The starting design is a 72-residue minibinder against a DUF3558 domain-containing protein from Mycobacteriaceae. Its first three strands lie mainly against target loops, while its fourth strand and C-terminal tail reach across target strands to a helix.

Target sequence: MLIRRLALGYAVVVLTACGSPISGVPVTSPLPTNSKGHTRITYEPCNEIPARVIAQQQLDSRPPEPNSINGAGVENYLCKYRAQSGYYLSVSASNYTLETDRQDATHWGYRDFEINGRKALSFYVSAPPRKDGCAIDVAASTGVYGVLVTDGLNGFAPYPDCLAAAQANIEAFMPYFPY

Starting binder sequence: MDEKIRKEIIELVKREVDEEVREVIVIEVRENLYYLTVRTSEGTEPYYVTRNPDNPEKPYTLQEALHPSQEI

Structure prediction before any mutation:
């Protein structure tokens, strides 16, 4: 007795539940932008790095000095410190890019590298061939964060040169920069 | 670079900077924009100088070089 075929195509009646499983990936809010589409800087360089870290780096010979230069949709916030040895360091937060830095004809000695897996750029800000002013900047989603270092009465002591001072300090500060 | 402008910029720096000025290196970036390395008794500071030829009340603006020159 024949019946060789039960092809029951049954429509799977299980209505797909609305809503996918939530993946657990954090949702980040869009960063605020200004009228030119540049990210707005909410980072406050004089307030975001703990005073204990500033003291550990011996950058507390004077009170922190806030500064800013803003215009044409560019924001740059700074905090200037003086080391106990006499050199100066400014922490900067800006809404421009490492490429903006690299395009500046007034700076020189550009070197691309990484600090703790983050893209970084070092350069000199003193007139060539002088190395008594330098910066290290790190890329972030909100712009560029870094340090500007200039010599003092005792050069860059205890560091051997400008970039050594910049490197040691930016390594201490990077935990407090936005990603 | 025009030597008269260079001397005027050096005199500006000596008036505006509180510390004893030891050296001023002036680089012309473009017409009416100059980049300075100023060495003082306290250390080194980079500046921009903007020349304002149409403003006799303020023929020069001196400011700390805290941003890329293309933003000026």
């Amino acid at each position: 007795m024949l019946i060789r075929r039960l092809a029951l195509g049954y429509a799977v009646v299980v209505l797909t539940a609305c809503g996918s499983p939530i993946s657990g990936v954090p949702v980040t809010s869009p960063l605020p932008t200004n009228s030119k589409g540049h990210t707005r800087i909410t980072y406050e360089p004089c307030n975001e790095i703990p005073a204990r870290v500033i003291a550990q780096q011996q950058l507390d010979s004077r009170p922190p000095e806030p500064n800013s230069i803003n215009g044409a949709g560019v924001e740059n916030y700074l905090c200037k410190y003086r080391a106990q040895s006499g050199y100066y360091l400014s922490v900067s937060a800006s809404n421009y890019t490492l490429e903006t830095d690299r395009q500046d004809a007034t700076h020189w000695g550009y070197r691309d590298f990484e600090i703790n897996g983050r893209k970084a750029l070092s350069f000199y800000v003193s007139a060539p061939p002088r190395k008594d002013g330098c910066a290290i900047d790190v890329a972030a989603s909100t712009g560029v964060y870094g340090v500007l270092v200039t010599d003092g009465l005792n050069g860059f002591a205890p560091y051997p040169d400008c970039l050594a001072a910049a490197q040691a300090n930016i390594e201490a500060f990077m935990p407090y920069f936005p990603y | 670079m025009d030597e008269k402008i260079r001397k005027e910029i050096i005199e500006l720096v000596k008036r505006e900077v509180d510390e004893e000025v030891r050296e001023v290196i002036v680089i012309e970036v473009r017409e009416n924009l100059y980049y300075l390395t100023v060495r003082t008794s306290e250390g080194t500071e980079p500046y921009y100088v903007t020349r304002n030829p149409d403003n006799p009340e303020k023929p020069y603006t001196l400011q700390e070089a805290l941003h890329p020159s293309q933003e000026i």

All structures and outcomes here are computed, and none has been checked by experiment. Each round makes a substitution in the template, meaning the best design so far.

In the binder's tail, His67 rests against target Ile69. What does His67→Asn do?

Prediction: The modelled interface deteriorates sharply, and no reliable pose emerges. The smaller amide may fit this spot less well than a ring.

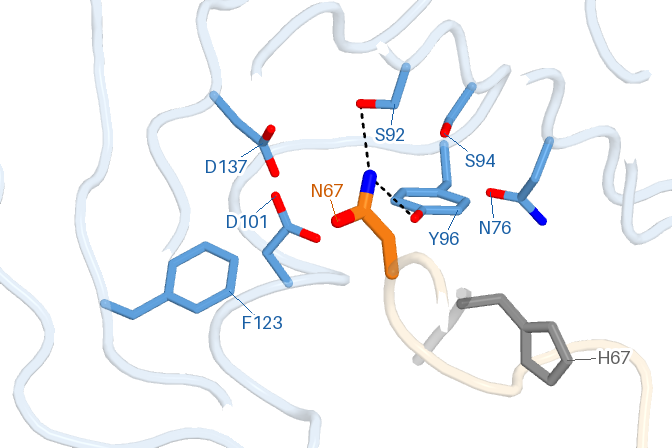
His67→Asn near target Asn76, Ser94 and Tyr96, with the old side chain gray, the new one orange and target residues blue. These views use one predicted model apiece and draw its polar contacts as dashes; a bond that most other predictions lack is treated as absent in the text.

Binder Glu64, on the fourth strand, hydrogen-bonds to target Asn67. How does Glu64→Pro fare?

Prediction: It is predicted to weaken binding greatly, leaving the binder's placement uncertain. Proline cannot supply that side-chain bond and may also distort the strand.

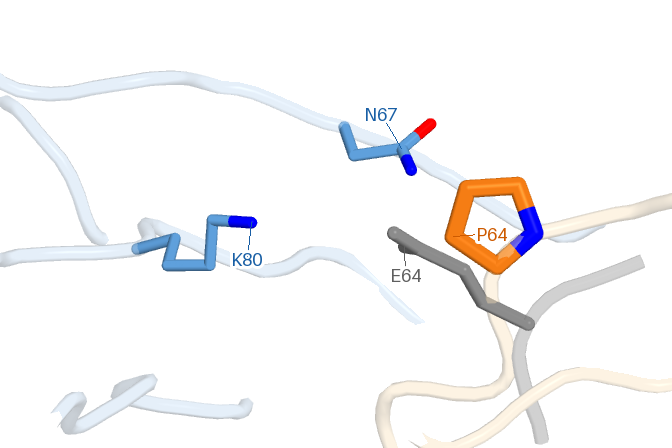
Glu64→Pro beside target Asn67 and Lys80.

On the binder's second strand, Thr37 touches target Ser126 and hydrogen-bonds to the backbone of Ala127. What follows from Thr37→Tyr?

Prediction: Binding is predicted to be severely impaired, with no dependable pose. Tyrosine keeps a hydroxyl but probably holds it too far out for the same bond.

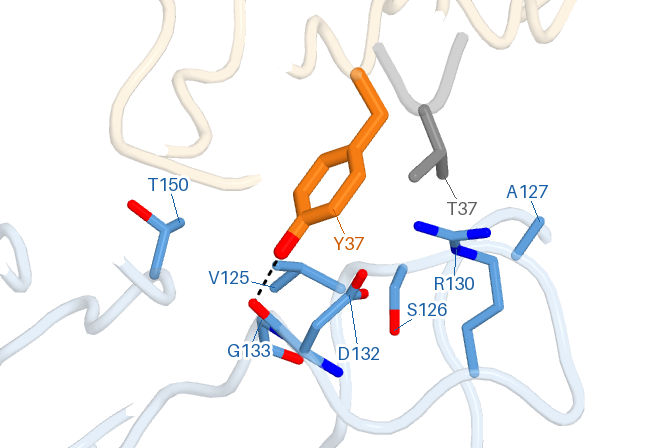
Thr37→Tyr with target Ser126, Ala127 and Arg130.

Leu66 in the binder's tail lies against target Ile69 and Leu78, and its backbone hydrogen-bonds to Asn76. What happens with Leu66→Pro?

Prediction: The modelled interface deteriorates, and the new contacts cannot be trusted. Proline likely lacks the reach to cover this hydrophobic patch.

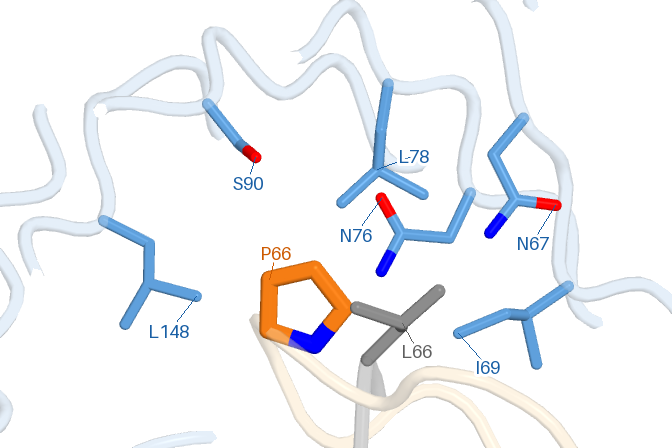
Leu66→Pro among target Ile69, Asn76 and Leu78.

Binder Arg39, on the second strand, presses against target Arg130 although both are positive. What is the effect of Arg39→Gln?

Prediction: The substitution is predicted to weaken binding substantially, and the pose becomes unclear. Packing by the long arginine may be worth more than relief from repulsion.

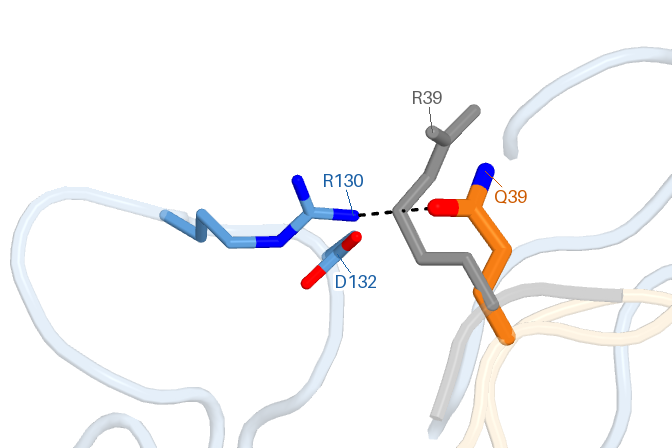
Arg39→Gln near target Arg130 and Asp132.

Pro68 in the binder's tail nestles against target Tyr96, Thr100 and Asp104. How does Pro68→Gly turn out?

Prediction: It is predicted to impair binding. Gly68 makes a backbone hydrogen bond to Tyr96, and its binder neighbours gain contacts with target Asn76, Leu148 and Ile69, while binder Thr37 loses its packing against Ser126. The gains apparently cannot replace the ring's surface and rigidity.

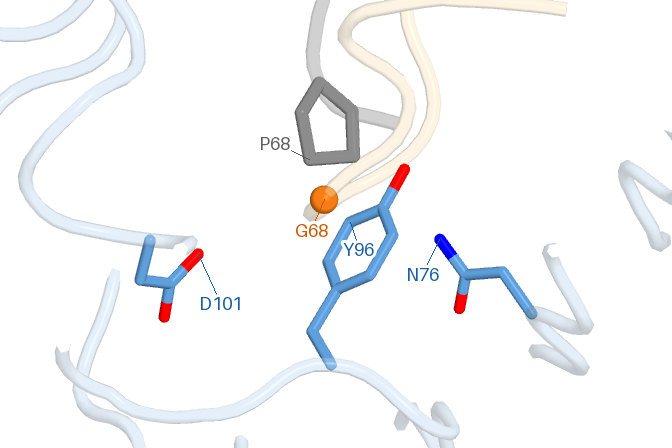
Pro68→Gly near target Asn76 and Tyr96, with the old binder laid onto the new pose.

From the second strand, binder Tyr35 contacts target Thr106 and Val125 and hydrogen-bonds to the latter's backbone. What comes of Tyr35→Glu?

Prediction: The modelled interface deteriorates markedly, with no credible placement. A charged carboxylate is probably a poor stand-in for an aromatic ring whose hydroxyl can donate a hydrogen bond.

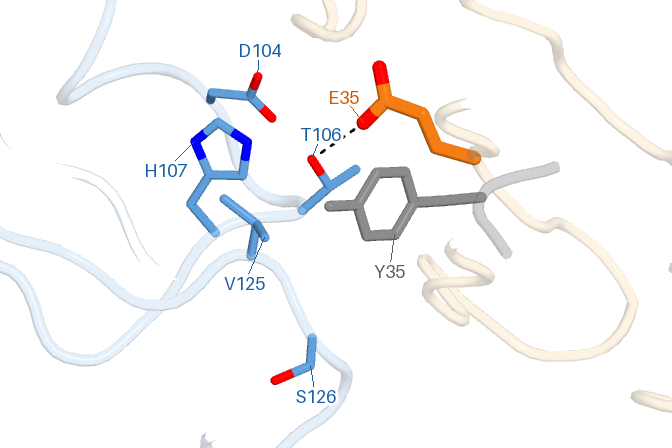
Tyr35→Glu beside target Asp104, Thr106 and Val125.

Binder Thr37 still sits against target Ser126 and bonds to the Ala127 backbone. What about Thr37→Glu?

Prediction: This is predicted to weaken binding greatly, and the arrangement is uncertain. Glutamate may be too long for a site so close to the target's backbone.

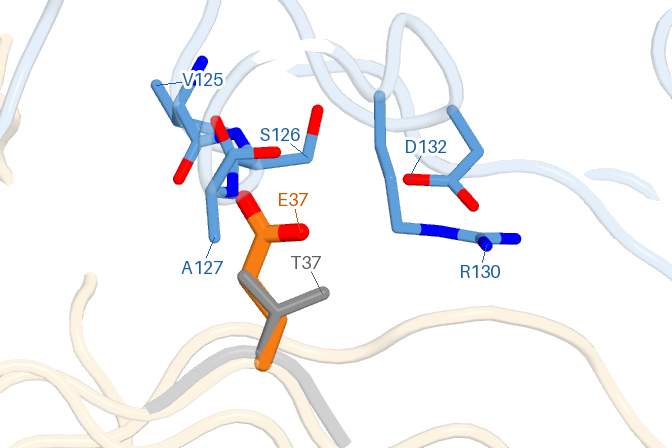
Thr37→Glu laid onto the template's pose, near target Ser126, Ala127 and Asp132.

Glu42, in a binder loop, forms a salt bridge with target Arg82. What does Glu42→Phe bring?

Prediction: Predicted binding is heavily impaired, without a trustworthy pose. A bulky nonpolar ring presumably suits this charged neighbourhood poorly.

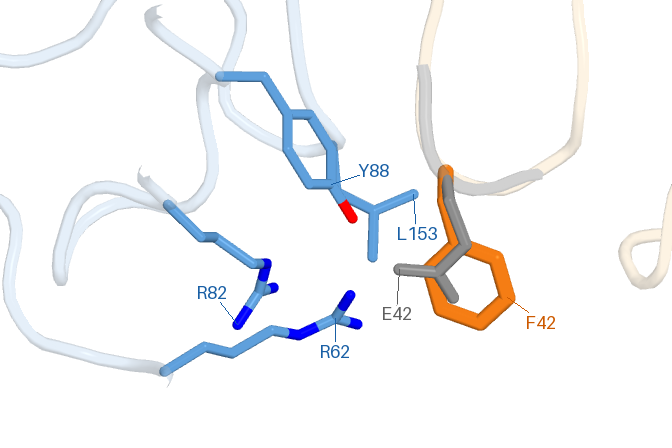
Glu42→Phe with target Arg62, Arg82 and Tyr88.

Binder Gln70, in the tail, touches target Thr100 and Asp104 and hydrogen-bonds to the Thr100 backbone in the helix. How does Gln70→Arg compare?

Prediction: The modelled interface deteriorates, and no clear pose results. Arginine could in principle pair with Asp104, but the shorter amide may fit the backbone bond better.

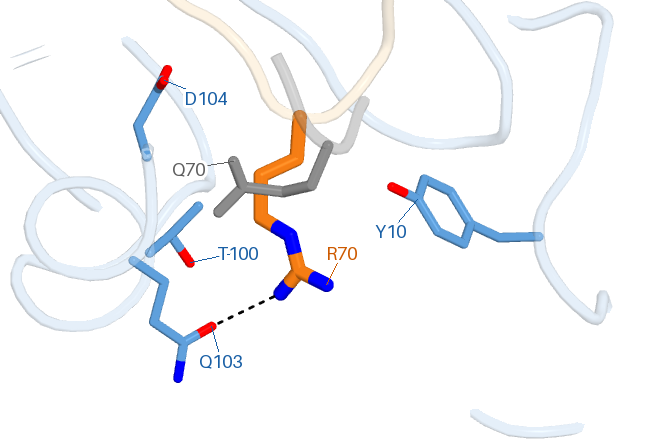
Gln70→Arg near target Thr100, Gln103 and Asp104.

On the first strand, binder Val29 leans on target Thr106. What results from Val29→Gln?

Prediction: It is predicted to weaken binding, with the contacts left unresolved. Valine's compact, branched shape may support both the strand and the local packing.

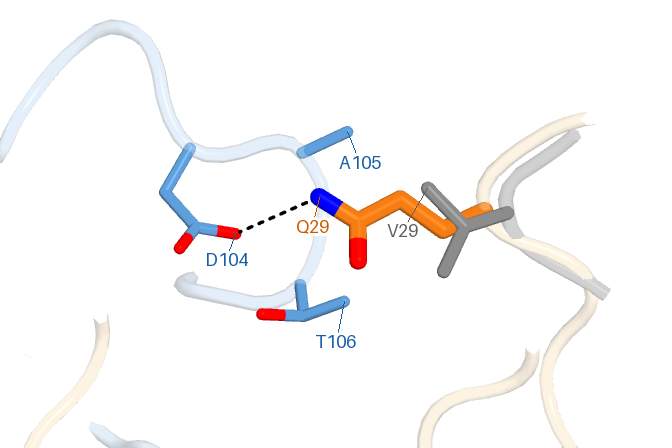
Val29→Gln beside target Ala105 and Thr106.

Binder Glu64 reaches target Asn67 with a hydrogen bond. What if Glu64→Asp keeps the charge but shortens the side chain?

Prediction: The substitution is predicted to impair binding severely, and the binder cannot be placed reliably. Taken with the proline result, this suggests that reach or strand preference matters, and that charge alone is insufficient.

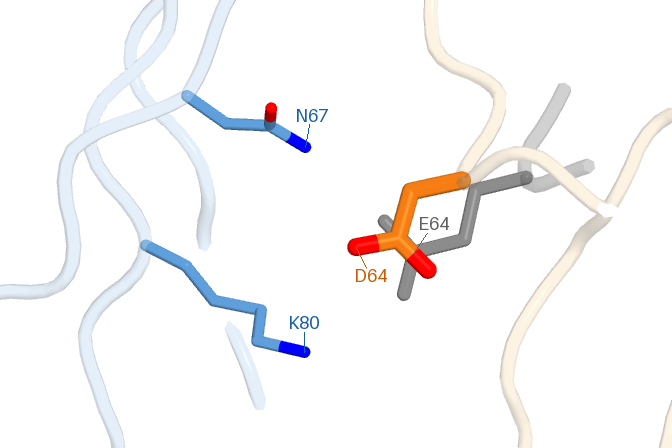
Glu64→Asp with target Asn67 and Lys80.

Binder Glu42 pairs with target Arg82. How does Glu42→Gln, similar in shape but neutral, behave?

Prediction: The modelled interface deteriorates. Gln42 gives up the salt bridge and settles against target Leu153, while binder Glu64 gains a bridge to target Lys80. Both replacements at position 42 remove the negative charge, which likely contributes to their losses.

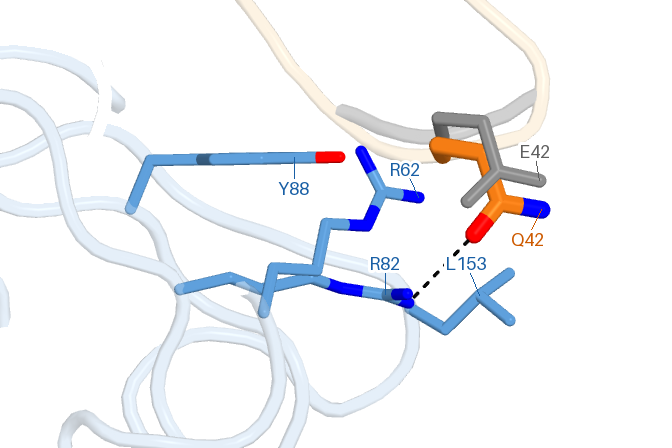
Glu42→Gln near target Arg62, Arg82 and Leu153.

Binder Arg39 lies alongside the like-charged target Arg130. What does the charge reversal Arg39→Asp do?

Prediction: It is predicted to weaken binding drastically, and no dependable pose shows a new salt bridge. As with glutamine, losing arginine's length and packing surface may outweigh any electrostatic benefit.

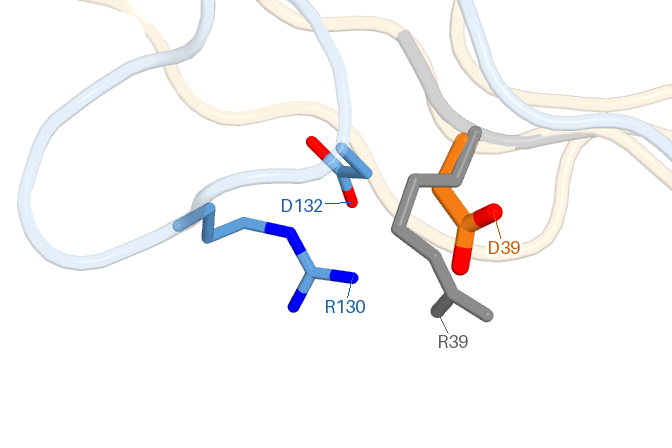
Arg39→Asp laid onto the template's pose, beside target Arg130 and Asp132.

Binder Pro46, on the third strand, only grazes target Val125 and Thr150. What follows from Pro46→Leu?

Prediction: The modelled interface improves greatly, and this variant becomes the template. Leu46 packs against both residues, probably filling space that proline left open while suiting a strand better. Elsewhere, binder Glu64 takes over from Glu45 in bridging to target Lys80, and binder His67 gains packing against Asn76. Binder Val29 and Glu42 lose their contacts with Thr106 and Arg82, so those pairings appear dispensable here.

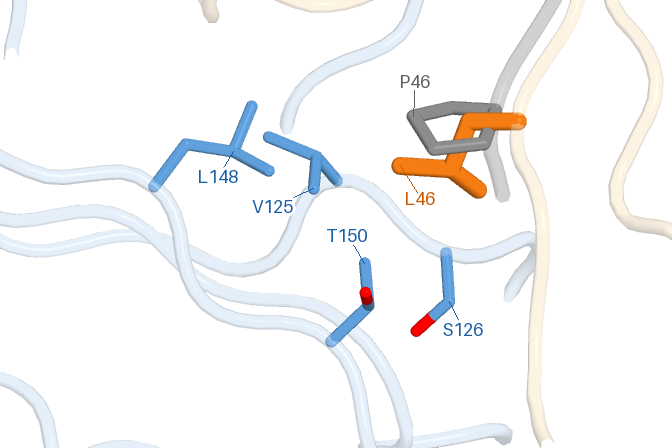
Pro46→Leu among target Val125, Leu148 and Thr150.

With Leu46 in place, binder Thr37 retains its contact with target Ser126 and its bond to the Ala127 backbone. How does Thr37→Leu fare?

Prediction: It is predicted to impair binding strongly. Leu37 still touches Ser126 but cannot make the hydrogen bond. Binder Arg39 and Glu42 gain salt bridges to target Asp151 and Arg82, yet binder Ile25, Arg39 and Thr44 lose packing along the target loop from Ala127 to Asp132. Every replacement at position 37 points to a need for a small, hydrogen-bonding side chain.

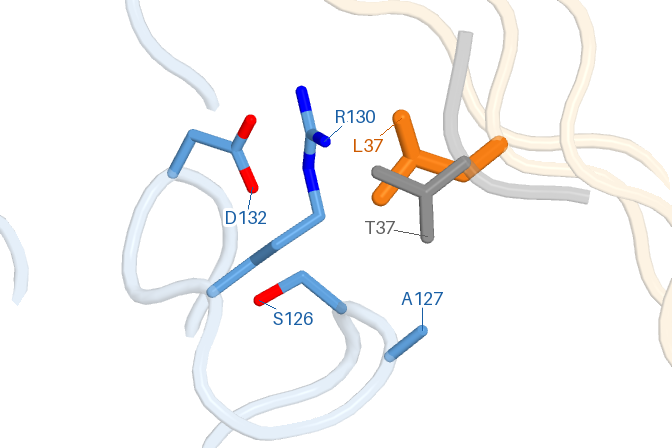
Thr37→Leu beside target Ser126, Ala127 and Arg130.

In the current template, binder His67 hydrogen-bonds to target Asn76 and Ser94 and lies against Asn76, Leu78, Ser92 and Tyr96. What happens with His67→Pro?

Prediction: The substitution is predicted to strengthen binding and joins Leu46 in the template. Pro67 merely brushes target Ile69 and Tyr96. Binder Gln70 regains its bond to the Thr100 backbone, while binder Leu46 and Glu64 lose their contacts with Thr150 and Lys80. These contacts do not explain the gain; proline, unlike asparagine, may stiffen the tail in a useful shape.

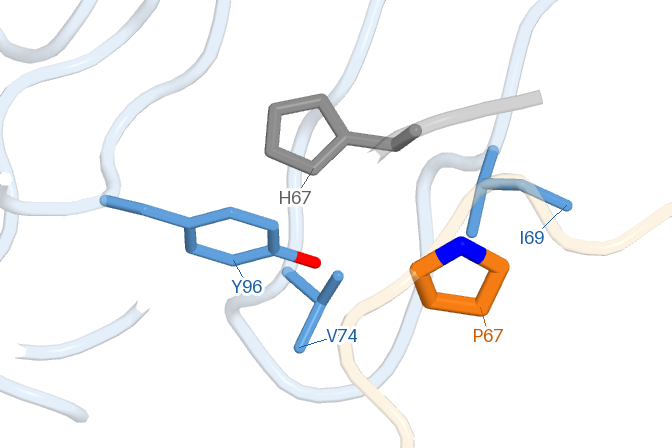
His67→Pro near target Ile69, Val74 and Tyr96, with the old binder laid onto the new pose.

Binder Leu46 now rests on target Val125. What is the effect of Leu46→Tyr?

Prediction: The modelled interface deteriorates steeply, with no convincing pose, so leucine stays. The site may have room for more than proline but not for a large ring with a polar tip.

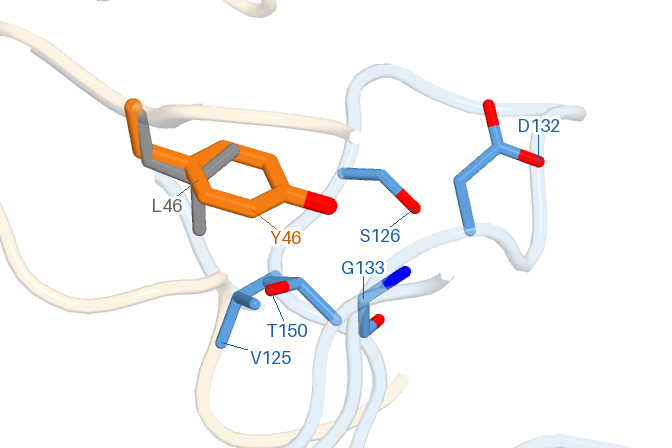
Leu46→Tyr laid onto the template's pose, near target Val125, Asp132 and Thr150.

The best design overall is Pro46→Leu + His67→Pro. Its modelled interface improves greatly on the starting one and is predicted with confidence.

Final binder sequence: MDEKIRKEIIELVKREVDEEVREVIVIEVRENLYYLTVRTSEGTELYYVTRNPDNPEKPYTLQEALPPSQEI

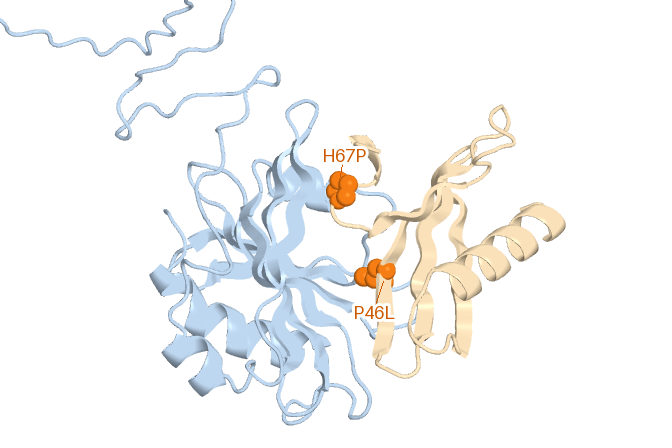
The whole final complex, with the target pale blue, the binder pale orange and the side chains from Pro46→Leu + His67→Pro as orange spheres.

The predictions favor a binder that fits closely along the target loop from Val125 to Arg130. On the binder, that means a medium-sized hydrophobic residue at 46, an aromatic hydrogen-bonding tyrosine at 35, a small hydroxyl-bearing threonine at 37 and a long arginine at 39, despite its like-charged neighbour. Binder Glu23, Ile25 and Ile27 also meet this loop, and Thr44 bonds to target Asp151, though these positions are untested.

Elsewhere on the binder, the predictions favor glutamate at 42, which ends up paired with target Arg62, and at 64, which reaches target Asn67. The tail does best with Leu66 covering target Ile69 and Leu78, rigid prolines at 67 and 68 near target Tyr96, and Gln70 bonding to the target helix. The changes to avoid are larger side chains at 37, tyrosine at 46, proline at 64 or 66, glycine at 68, glutamine at 29, loss of the charge at 42, and acidic residues in place of the packing side chains at 35 and 39.